Client: The target is a GYD domain-containing protein: MPHYVTLMRWTSQGVAGLPAWRERVEDGEQIISEAGGSLVGVYVTLGRYDVVEIFEAPDDETAAEIILKLQRHGAEHTETLRAFTREEAEEIIRKL

The starting nanobody, numbered sequentially along its chain, is: QLQLVESGGGLVQPGGSLRLSCAASGFTFSWYYMAWVRQPHGKGLEYIATISIRGRLIWYSDSVKGRFTISRDNAKNTLYLQMNSLKPEDTAMYYCARLRGFNGRREIMYKGQGTQVTVSS

This is the structural model for those sequences.
């Protein structure tokens, strides 16, 4: 299943709502799961981004739906990368 | 001091019902995903049900889906498993487990001492 890496920066609303961050992550996992995807990992990060989230989804259209639903909460600005696992990347590279 | 104490096991006839409880203490129960896992005699651990912090995500193994119901009461720090239509193959030690939280890999962090469930005529 395709992987996606979402890079997140909290808005002012997102920072104010941090006491409920555990619930916010659960809500996000529910959105991903209901669309047929799976949450792979969530990391709070130092530096330019506040959170890095990795999920699987069946295709790009489903991933776009998930991202838009997450963005409607107004807690994060997001930037999403279509990602390939190490194994997938090795297979692509072998064709070079 | 972290404790997970299971209760409600016992001997029951095929087709019968049991309700398991797990009393949690020594940690903030509402912060963690929880699971019921079982170990049949001479076999490894089997995940049978998992539940997220508010119960918004629930998973069942195919072996119990439709017969077992996981639930939690965060105000009472208690995890439950309602087991209906019990079969001899459900005979196992049942454990309450605290999972690694919200990531998609629900790794067991802690497991209780267990409660025995025996389904026999």
């Amino acid at each position: 299943m395709p992987h996606y890496v979402t890079l997140m920066r909290w808005t002012s609303q997102g920072v104010a709502g941090l006491p409920a961050w555990r619930e916010r992550v659960e809500d996000g996992e529910q959105i991903i799961s209901e669309a047929g995807g799976s949450l792979v990992g969530v990391y709070v990060t130092l530096g330019r981004y506040d959170v890095v989230e990795i999920f699987e989804a069946p295709d790009d259209e489903t991933a776009a739906e998930i991202i838009l639903k997450l963005q409607r909460h107004g807690a994060e600005h997001t930037e999403t990368l279509r990602a390939f696992t190490r194994e997938e990347a090795e297979e692509i590279i072998r064709k070079l | 001091q972290l404790q997970l104490v299971e209760s409600g096991g016992g001997l029951v006839q095929p087709g019968g019902s049991l309700r398991l409880s797990c009393a949690a203490s020594g940690f903030t129960f509402s912060w963690y995903y929880m699971a019921w896992v079982r170990q049949p005699h001479g076999k490894g651990l089997e995940y049978i049900a998992t539940i997220s912090i508010r119960g918004r995500l629930i998973w069942y193994s195919d072996s119990v889906k439709g017969r077992f119901t996981i639930s939690r009461d965060n105000a009472k720090n208690t995890l439950y498993l309602q087991m209906n239509s019990l079969k001899p193959e459900d005979t196992a030690m049942y454990y309450c487990a605290r999972l690694r939280g919200f990531n998609g890999r629900r790794e067991i962090m802690y497991k209780g001492q267990g409660t025995q469930v025996t389904v026999s005529s």

Consultant: Every structure and every effect on binding described here comes from computation rather than experiment.

Client: What does I to Y at position 53 of the binder do?

Consultant: That variant comes out far behind the start in the prediction. The binder's I53 rests against R22, E23 and E26 on a target helix, and its backbone hydrogen bonds to E26. With tyrosine, no reliable binding pose emerges. The larger ring may not fit where the compact, branched isoleucine sits.

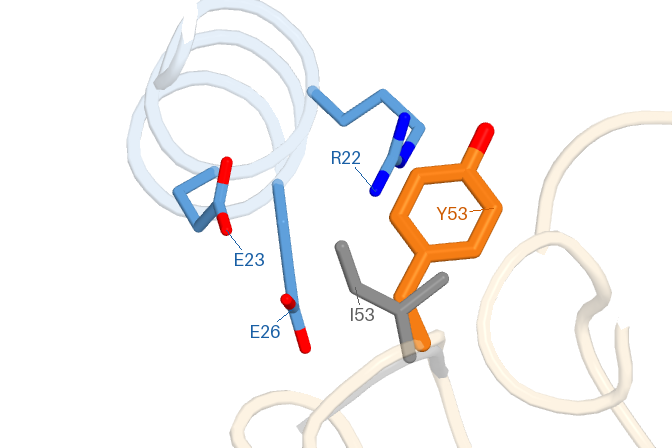
I to Y at position 53 beside target R22, E23 and E26, with the old side chain gray, the new one orange and target residues blue. In every panel, a dashed line is a polar contact in that particular model; the text follows the consensus of the predictions, so the two can differ.

Client: And G to D at position 55?

Consultant: It also falls far behind. The binder's G55 only grazes target E26, and the aspartate variant cannot be placed with confidence. A negative charge beside that glutamate is plausibly repelled, or the loop may need glycine's backbone freedom.

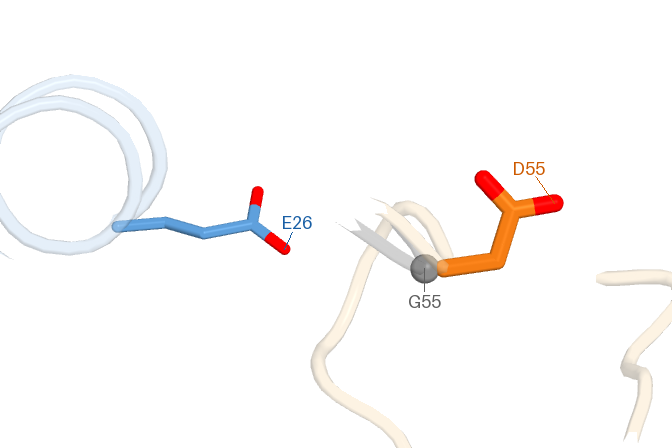
G to D at position 55, overlaid on the earlier pose, near target E26.

Client: How about R to Y at position 56?

Consultant: The prediction puts it far behind the start. The binder's R56 lies against target E26 and Q30 and hydrogen bonds to E26 through its backbone. Tyrosine could in principle keep a backbone bond, yet the pose becomes uncertain. Losing a positive charge next to an acidic helix may be the reason.

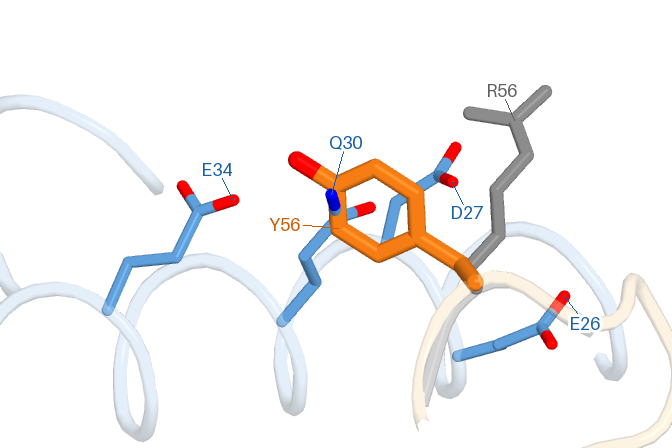
R to Y at position 56, overlaid on the earlier pose, with target E26, D27, Q30 and E34.

Client: What happens with Y to N at position 33?

Consultant: This variant comes out far behind. The binder's Y33 both hydrogen bonds to target E29 and packs against it. Asparagine can form hydrogen bonds too, but it probably lacks the reach and the broad ring surface for this job, and no dependable complex is predicted.

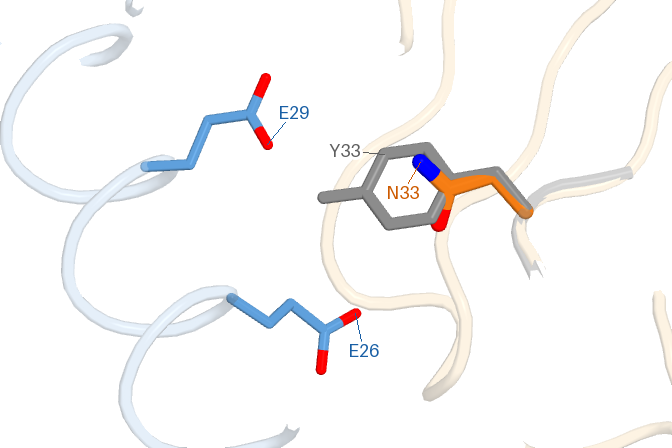
Y to N at position 33, overlaid on the earlier pose, with target E26 and E29.

Client: What about F to V at position 102?

Consultant: It comes out about level, so the start remains the best design so far. The binder's F102 touches V25 on the target helix and V42 on a strand. Valine keeps V25 and trades V42 for L39, which suggests that a smaller hydrophobic group can find comparable packing on this nonpolar patch.

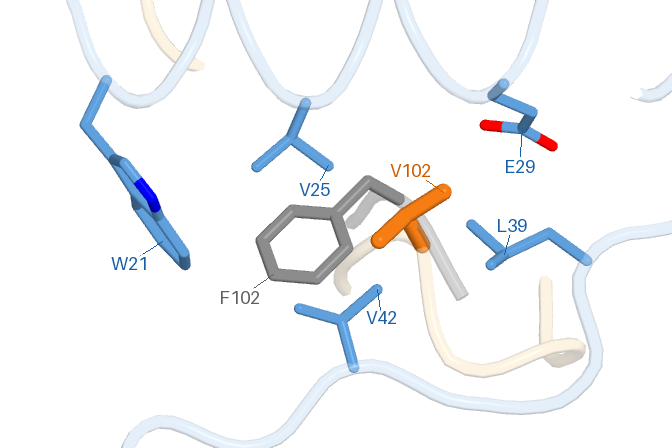
F to V at position 102, with target W21, V25, E29, L39 and V42.

Client: And L to H at position 57?

Consultant: That lands far behind in the prediction. The binder's L57 leans on target E29 and Q30, whereas the histidine variant has no settled pose. Glutamate and glutamine have nonpolar stems beneath their polar tips, and leucine may cover those better than a polar ring does.

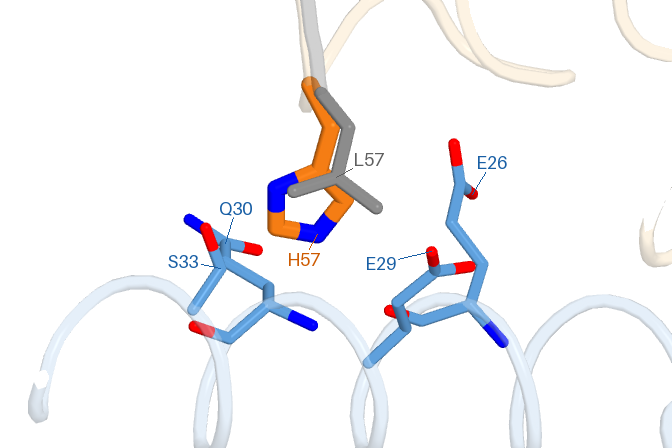
L to H at position 57, overlaid on the earlier pose, with target E26, E29, Q30 and S33.

Client: How does L to N at position 57 compare with the start?

Consultant: It too comes out far behind, with no trustworthy pose. Asparagine is close to leucine in size, so bulk alone is an unlikely explanation. Together, the two edits suggest that the contact with target E29 and Q30 favors a nonpolar side chain.

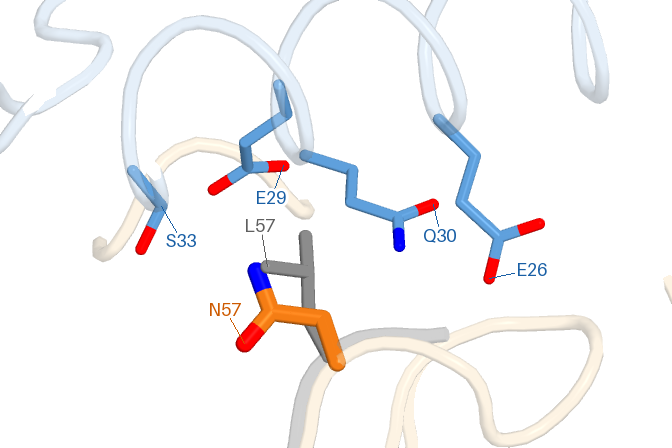
L to N at position 57, overlaid on the earlier pose, with target E26, E29, Q30 and S33.

Client: What does Y to A at position 33 give?

Consultant: A variant far behind the start. Alanine removes both the ring and the hydroxyl, leaving little to replace tyrosine's packing and hydrogen bond with target E29. The binder is no longer confidently placed.

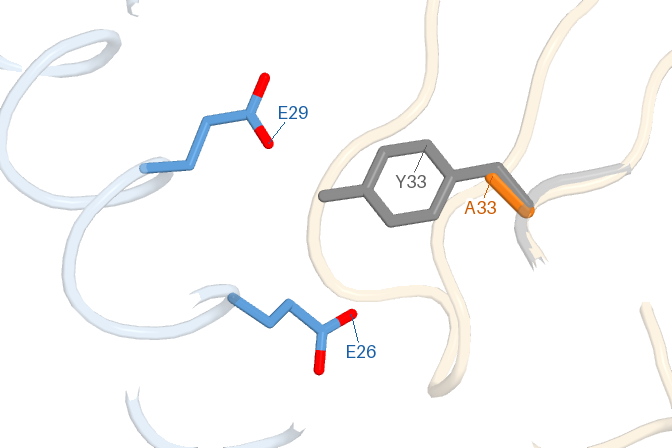
Y to A at position 33, overlaid on the earlier pose, with target E26 and E29.

Client: And Y to R at position 33?

Consultant: Again the prediction is far behind. Arginine might be expected to pair with target E29, but no convincing pose appears. Since small, polar and positive replacements all fare badly, I infer that tyrosine's particular shape and hydrogen bond geometry matter here.

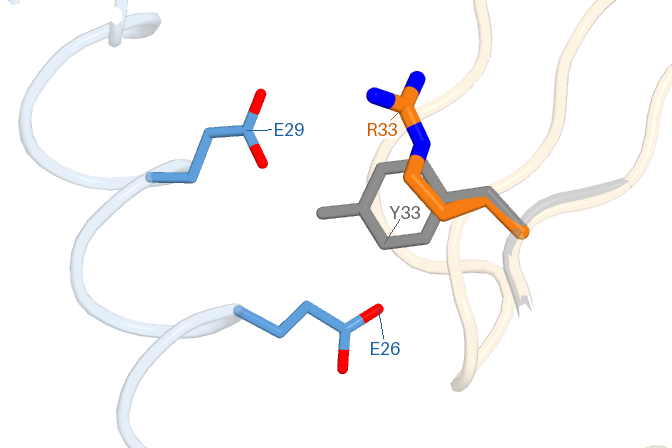
Y to R at position 33, overlaid on the earlier pose, with target E26 and E29.

Client: What about F to Y at position 102?

Consultant: This comes out ahead in the prediction, and Y102 is carried forward in the best design so far. Phenylalanine packs against target V25 and V42, while tyrosine only brushes V25, E29 and L39. A hydroxyl might suit this border between nonpolar and charged surface, but the contacts do not explain the gain.

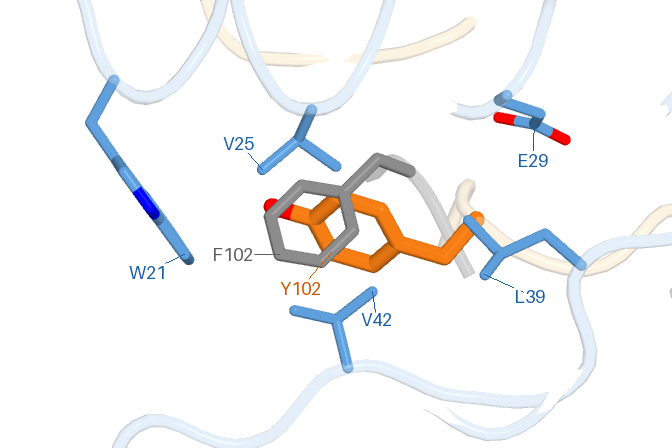
F to Y at position 102, with target W21, V25, E29, L39 and V42.

Client: What if S to R at position 52 comes with N to I at position 103?

Consultant: The pair falls far behind the best design so far. The binder's S52 sits against target E26 and hydrogen bonds to it, while N103 lightly touches target E29, S38 and L39. With both edits, the pose is unresolved. Arginine may crowd the space serine fills, but either edit could be responsible.

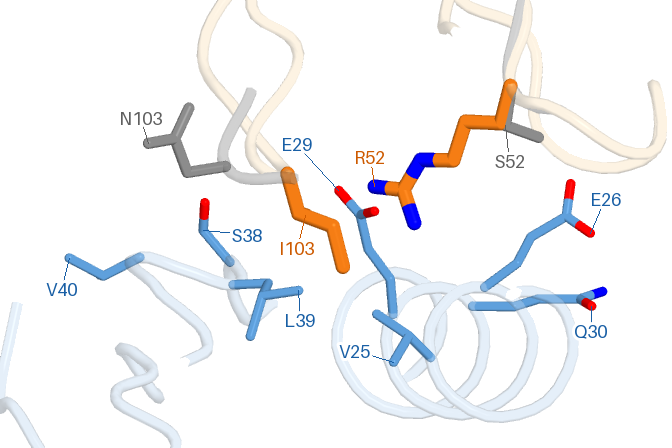
S to R at position 52 and N to I at position 103, overlaid on the earlier pose, with target residues including E26, E29, S38 and L39.

Client: How does R to Y at position 54 fare?

Consultant: Far behind, in the prediction. The binder's R54 forms salt bridges with target E26 and D27 and packs against E23 and E26. It also hydrogen bonds to the backbone of E23, and through its own backbone to E26. Neutral tyrosine cannot supply the salt bridges, a likely reason the variant lacks a reliable pose.

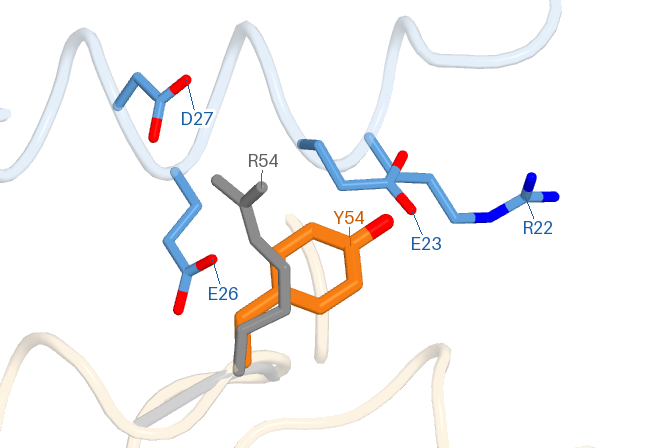
R to Y at position 54, overlaid on the earlier pose, with target R22, E23, E26 and D27.

Client: What about N to G at position 103 with M to D at position 109?

Consultant: That variant comes out ahead, and both edits join Y102 in the best design so far. Where N103 makes only glancing contact, G103 hydrogen bonds through its backbone to target E29 and to the backbone of L39. The binder's R105 also gains packing against target V40. Removing a side chain may let the loop approach the strand more closely. Position 109 has no steady target contact as either residue, but the edits come together, so neither can take the credit alone.

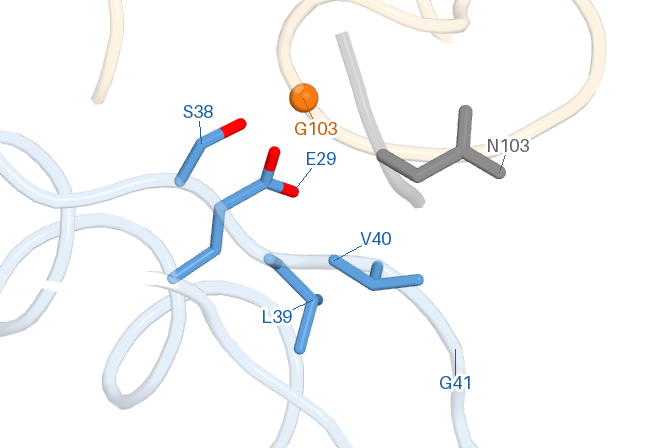
N to G at position 103, with target E29, S38, L39, V40 and G41.

Client: On this background, what does R to Y at position 56 do?

Consultant: It comes out far behind, as it does on the start. Here the binder's R56 packs against target E26 and keeps its backbone bond to it, and tyrosine again leaves the placement uncertain. The edits elsewhere apparently do not make this arginine dispensable.

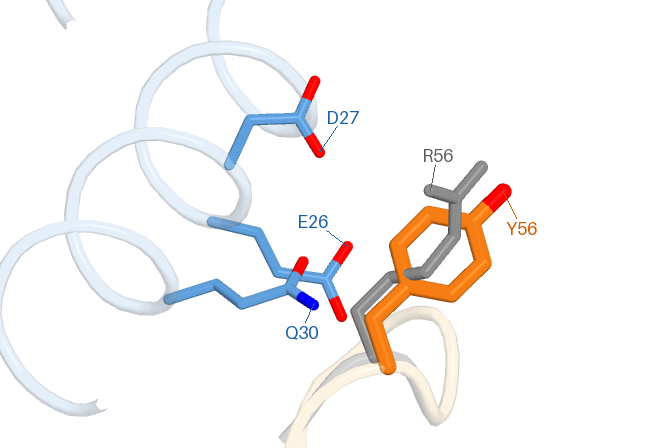
R to Y at position 56, overlaid on the earlier pose, with target E26, D27 and Q30.

Client: And L to M at position 57 together with Y to T at position 102?

Consultant: The prediction places that behind the best design so far. Methionine keeps leucine's contacts with target E29 and Q30. Y102, which on this background lies across target L39, V40, G41 and V42, gives way to a threonine reaching only L39 and V40. The binder's R105 also loses its packing against V40. Thinner coverage of the strand is a plausible cause, though methionine may contribute.

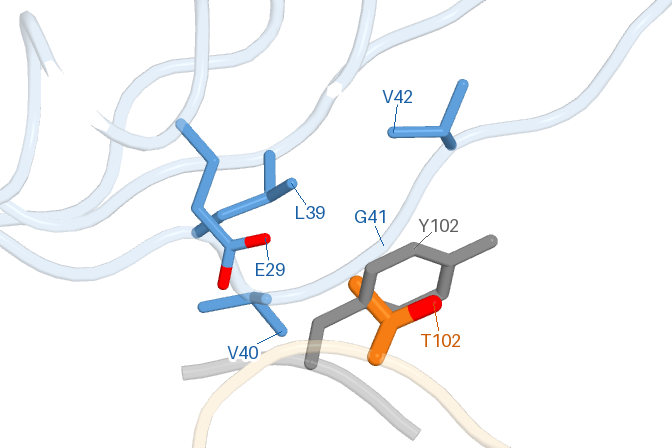
Y to T at position 102, with target E29, L39, V40, G41 and V42.

Client: How about I to N at position 53 with G to K at position 103?

Consultant: Together they come out far behind, and no pose is convincing. Asparagine puts a polar group where isoleucine packs against target R22, E23 and E26. Lysine adds a long side chain where glycine's backbone bonds to target E29 and L39. Either could disrupt the fit, and their effects cannot be separated.

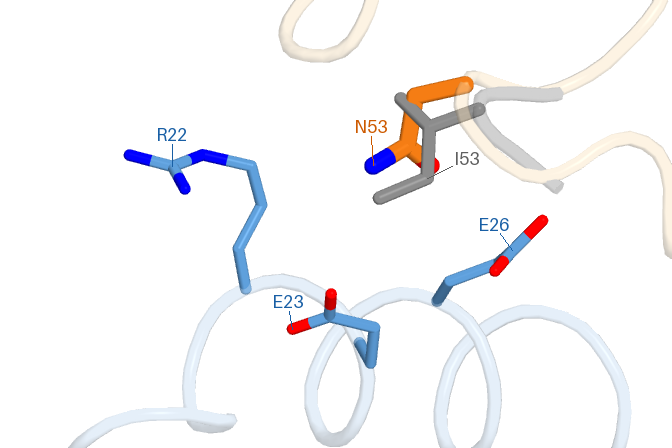
I to N at position 53, overlaid on the earlier pose, with target R22, E23 and E26.

Client: What does G to E at position 103 do alone?

Consultant: It trails far behind in the prediction. The binder's E103 keeps the backbone bond to target E29 and adds a hydrogen bond to target S33, but it brings a negative charge close to E29. The backbone bond with L39 disappears, and the binder's Y102 loses its packing against V40. Repulsion and a poorer fit along the strand probably outweigh the added bond.

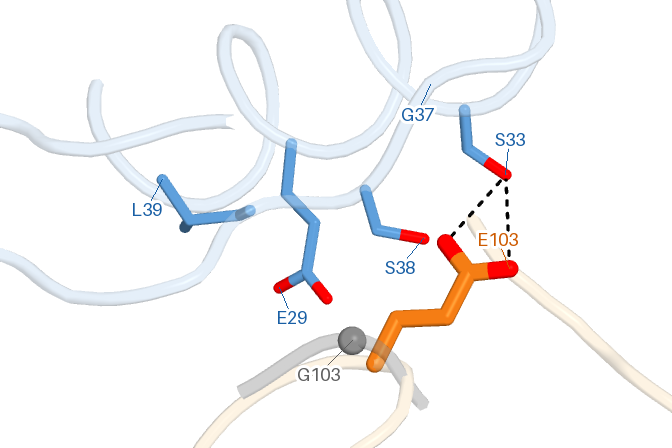
G to E at position 103, with target E29, S33, G37, S38 and L39.

Client: And G to K at position 104?

Consultant: This variant comes out ahead and becomes the best design so far. Lysine preserves glycine's backbone hydrogen bond to target S38, packs against that serine and forms a salt bridge with target E56 on a strand. Its long, positive side chain seems to reach an acidic partner without giving up the existing bond.

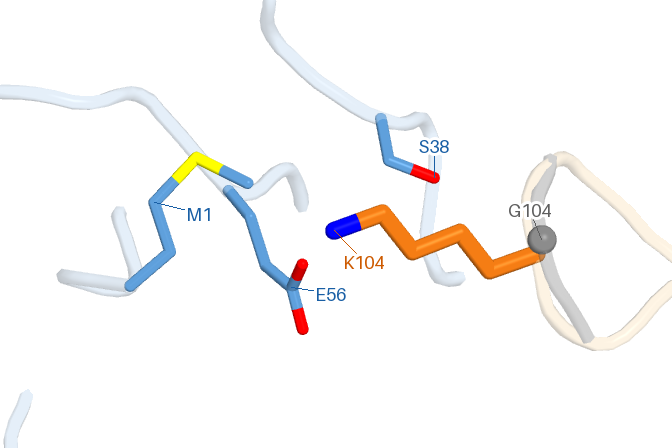
G to K at position 104, with target M1, S38 and E56.

Client: Which design is best overall?

Consultant: The one combining F to Y at position 102, N to G at position 103, G to K at position 104 and M to D at position 109. It comes out far ahead of the start in the prediction, with a confidently modelled interface.

Its sequence is: QLQLVESGGGLVQPGGSLRLSCAASGFTFSWYYMAWVRQPHGKGLEYIATISIRGRLIWYSDSVKGRFTISRDNAKNTLYLQMNSLKPEDTAMYYCARLRGYGKRREIDYKGQGTQVTVSS

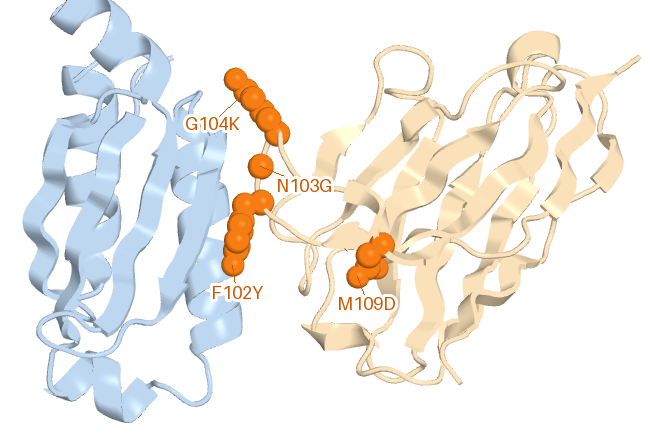
The whole final complex, with the target pale blue, the binder pale orange and side chains that differ from the start as orange spheres.

Client: What does this target want from a binder?

Consultant: The predictions favor a close fit to the acidic helix, centered on target E26 and E29. Around E26, that means a small hydrogen bonding S52, a branched nonpolar I53, glycine at 55, and arginines at 54 and 56, with R54 bridging to target E26 and D27. At E29, they favor the binder's Y33 for its ring and hydrogen bond, and a nonpolar L57. In the final model, the binder's W31 also rests on target R22 and its R106 pairs with E29, though no variant tests either.

Along the target's strands, the favored arrangement is a broad Y102 over L39 through V42, glycine at 103 allowing a close backbone approach, and a positive K104 reaching target E56. The binder's R105 pairs with E56 too and touches V40. The contribution of binder D109 remains unclear.

The predictions argue against acidic side chains at binder positions 55 and 103, next to target glutamates, against polar replacements for L57, and against tyrosine at 53, 54 or 56. Positive charge appears useful only where it fits, since arginine in place of Y33 comes out far behind despite the glutamate beside it.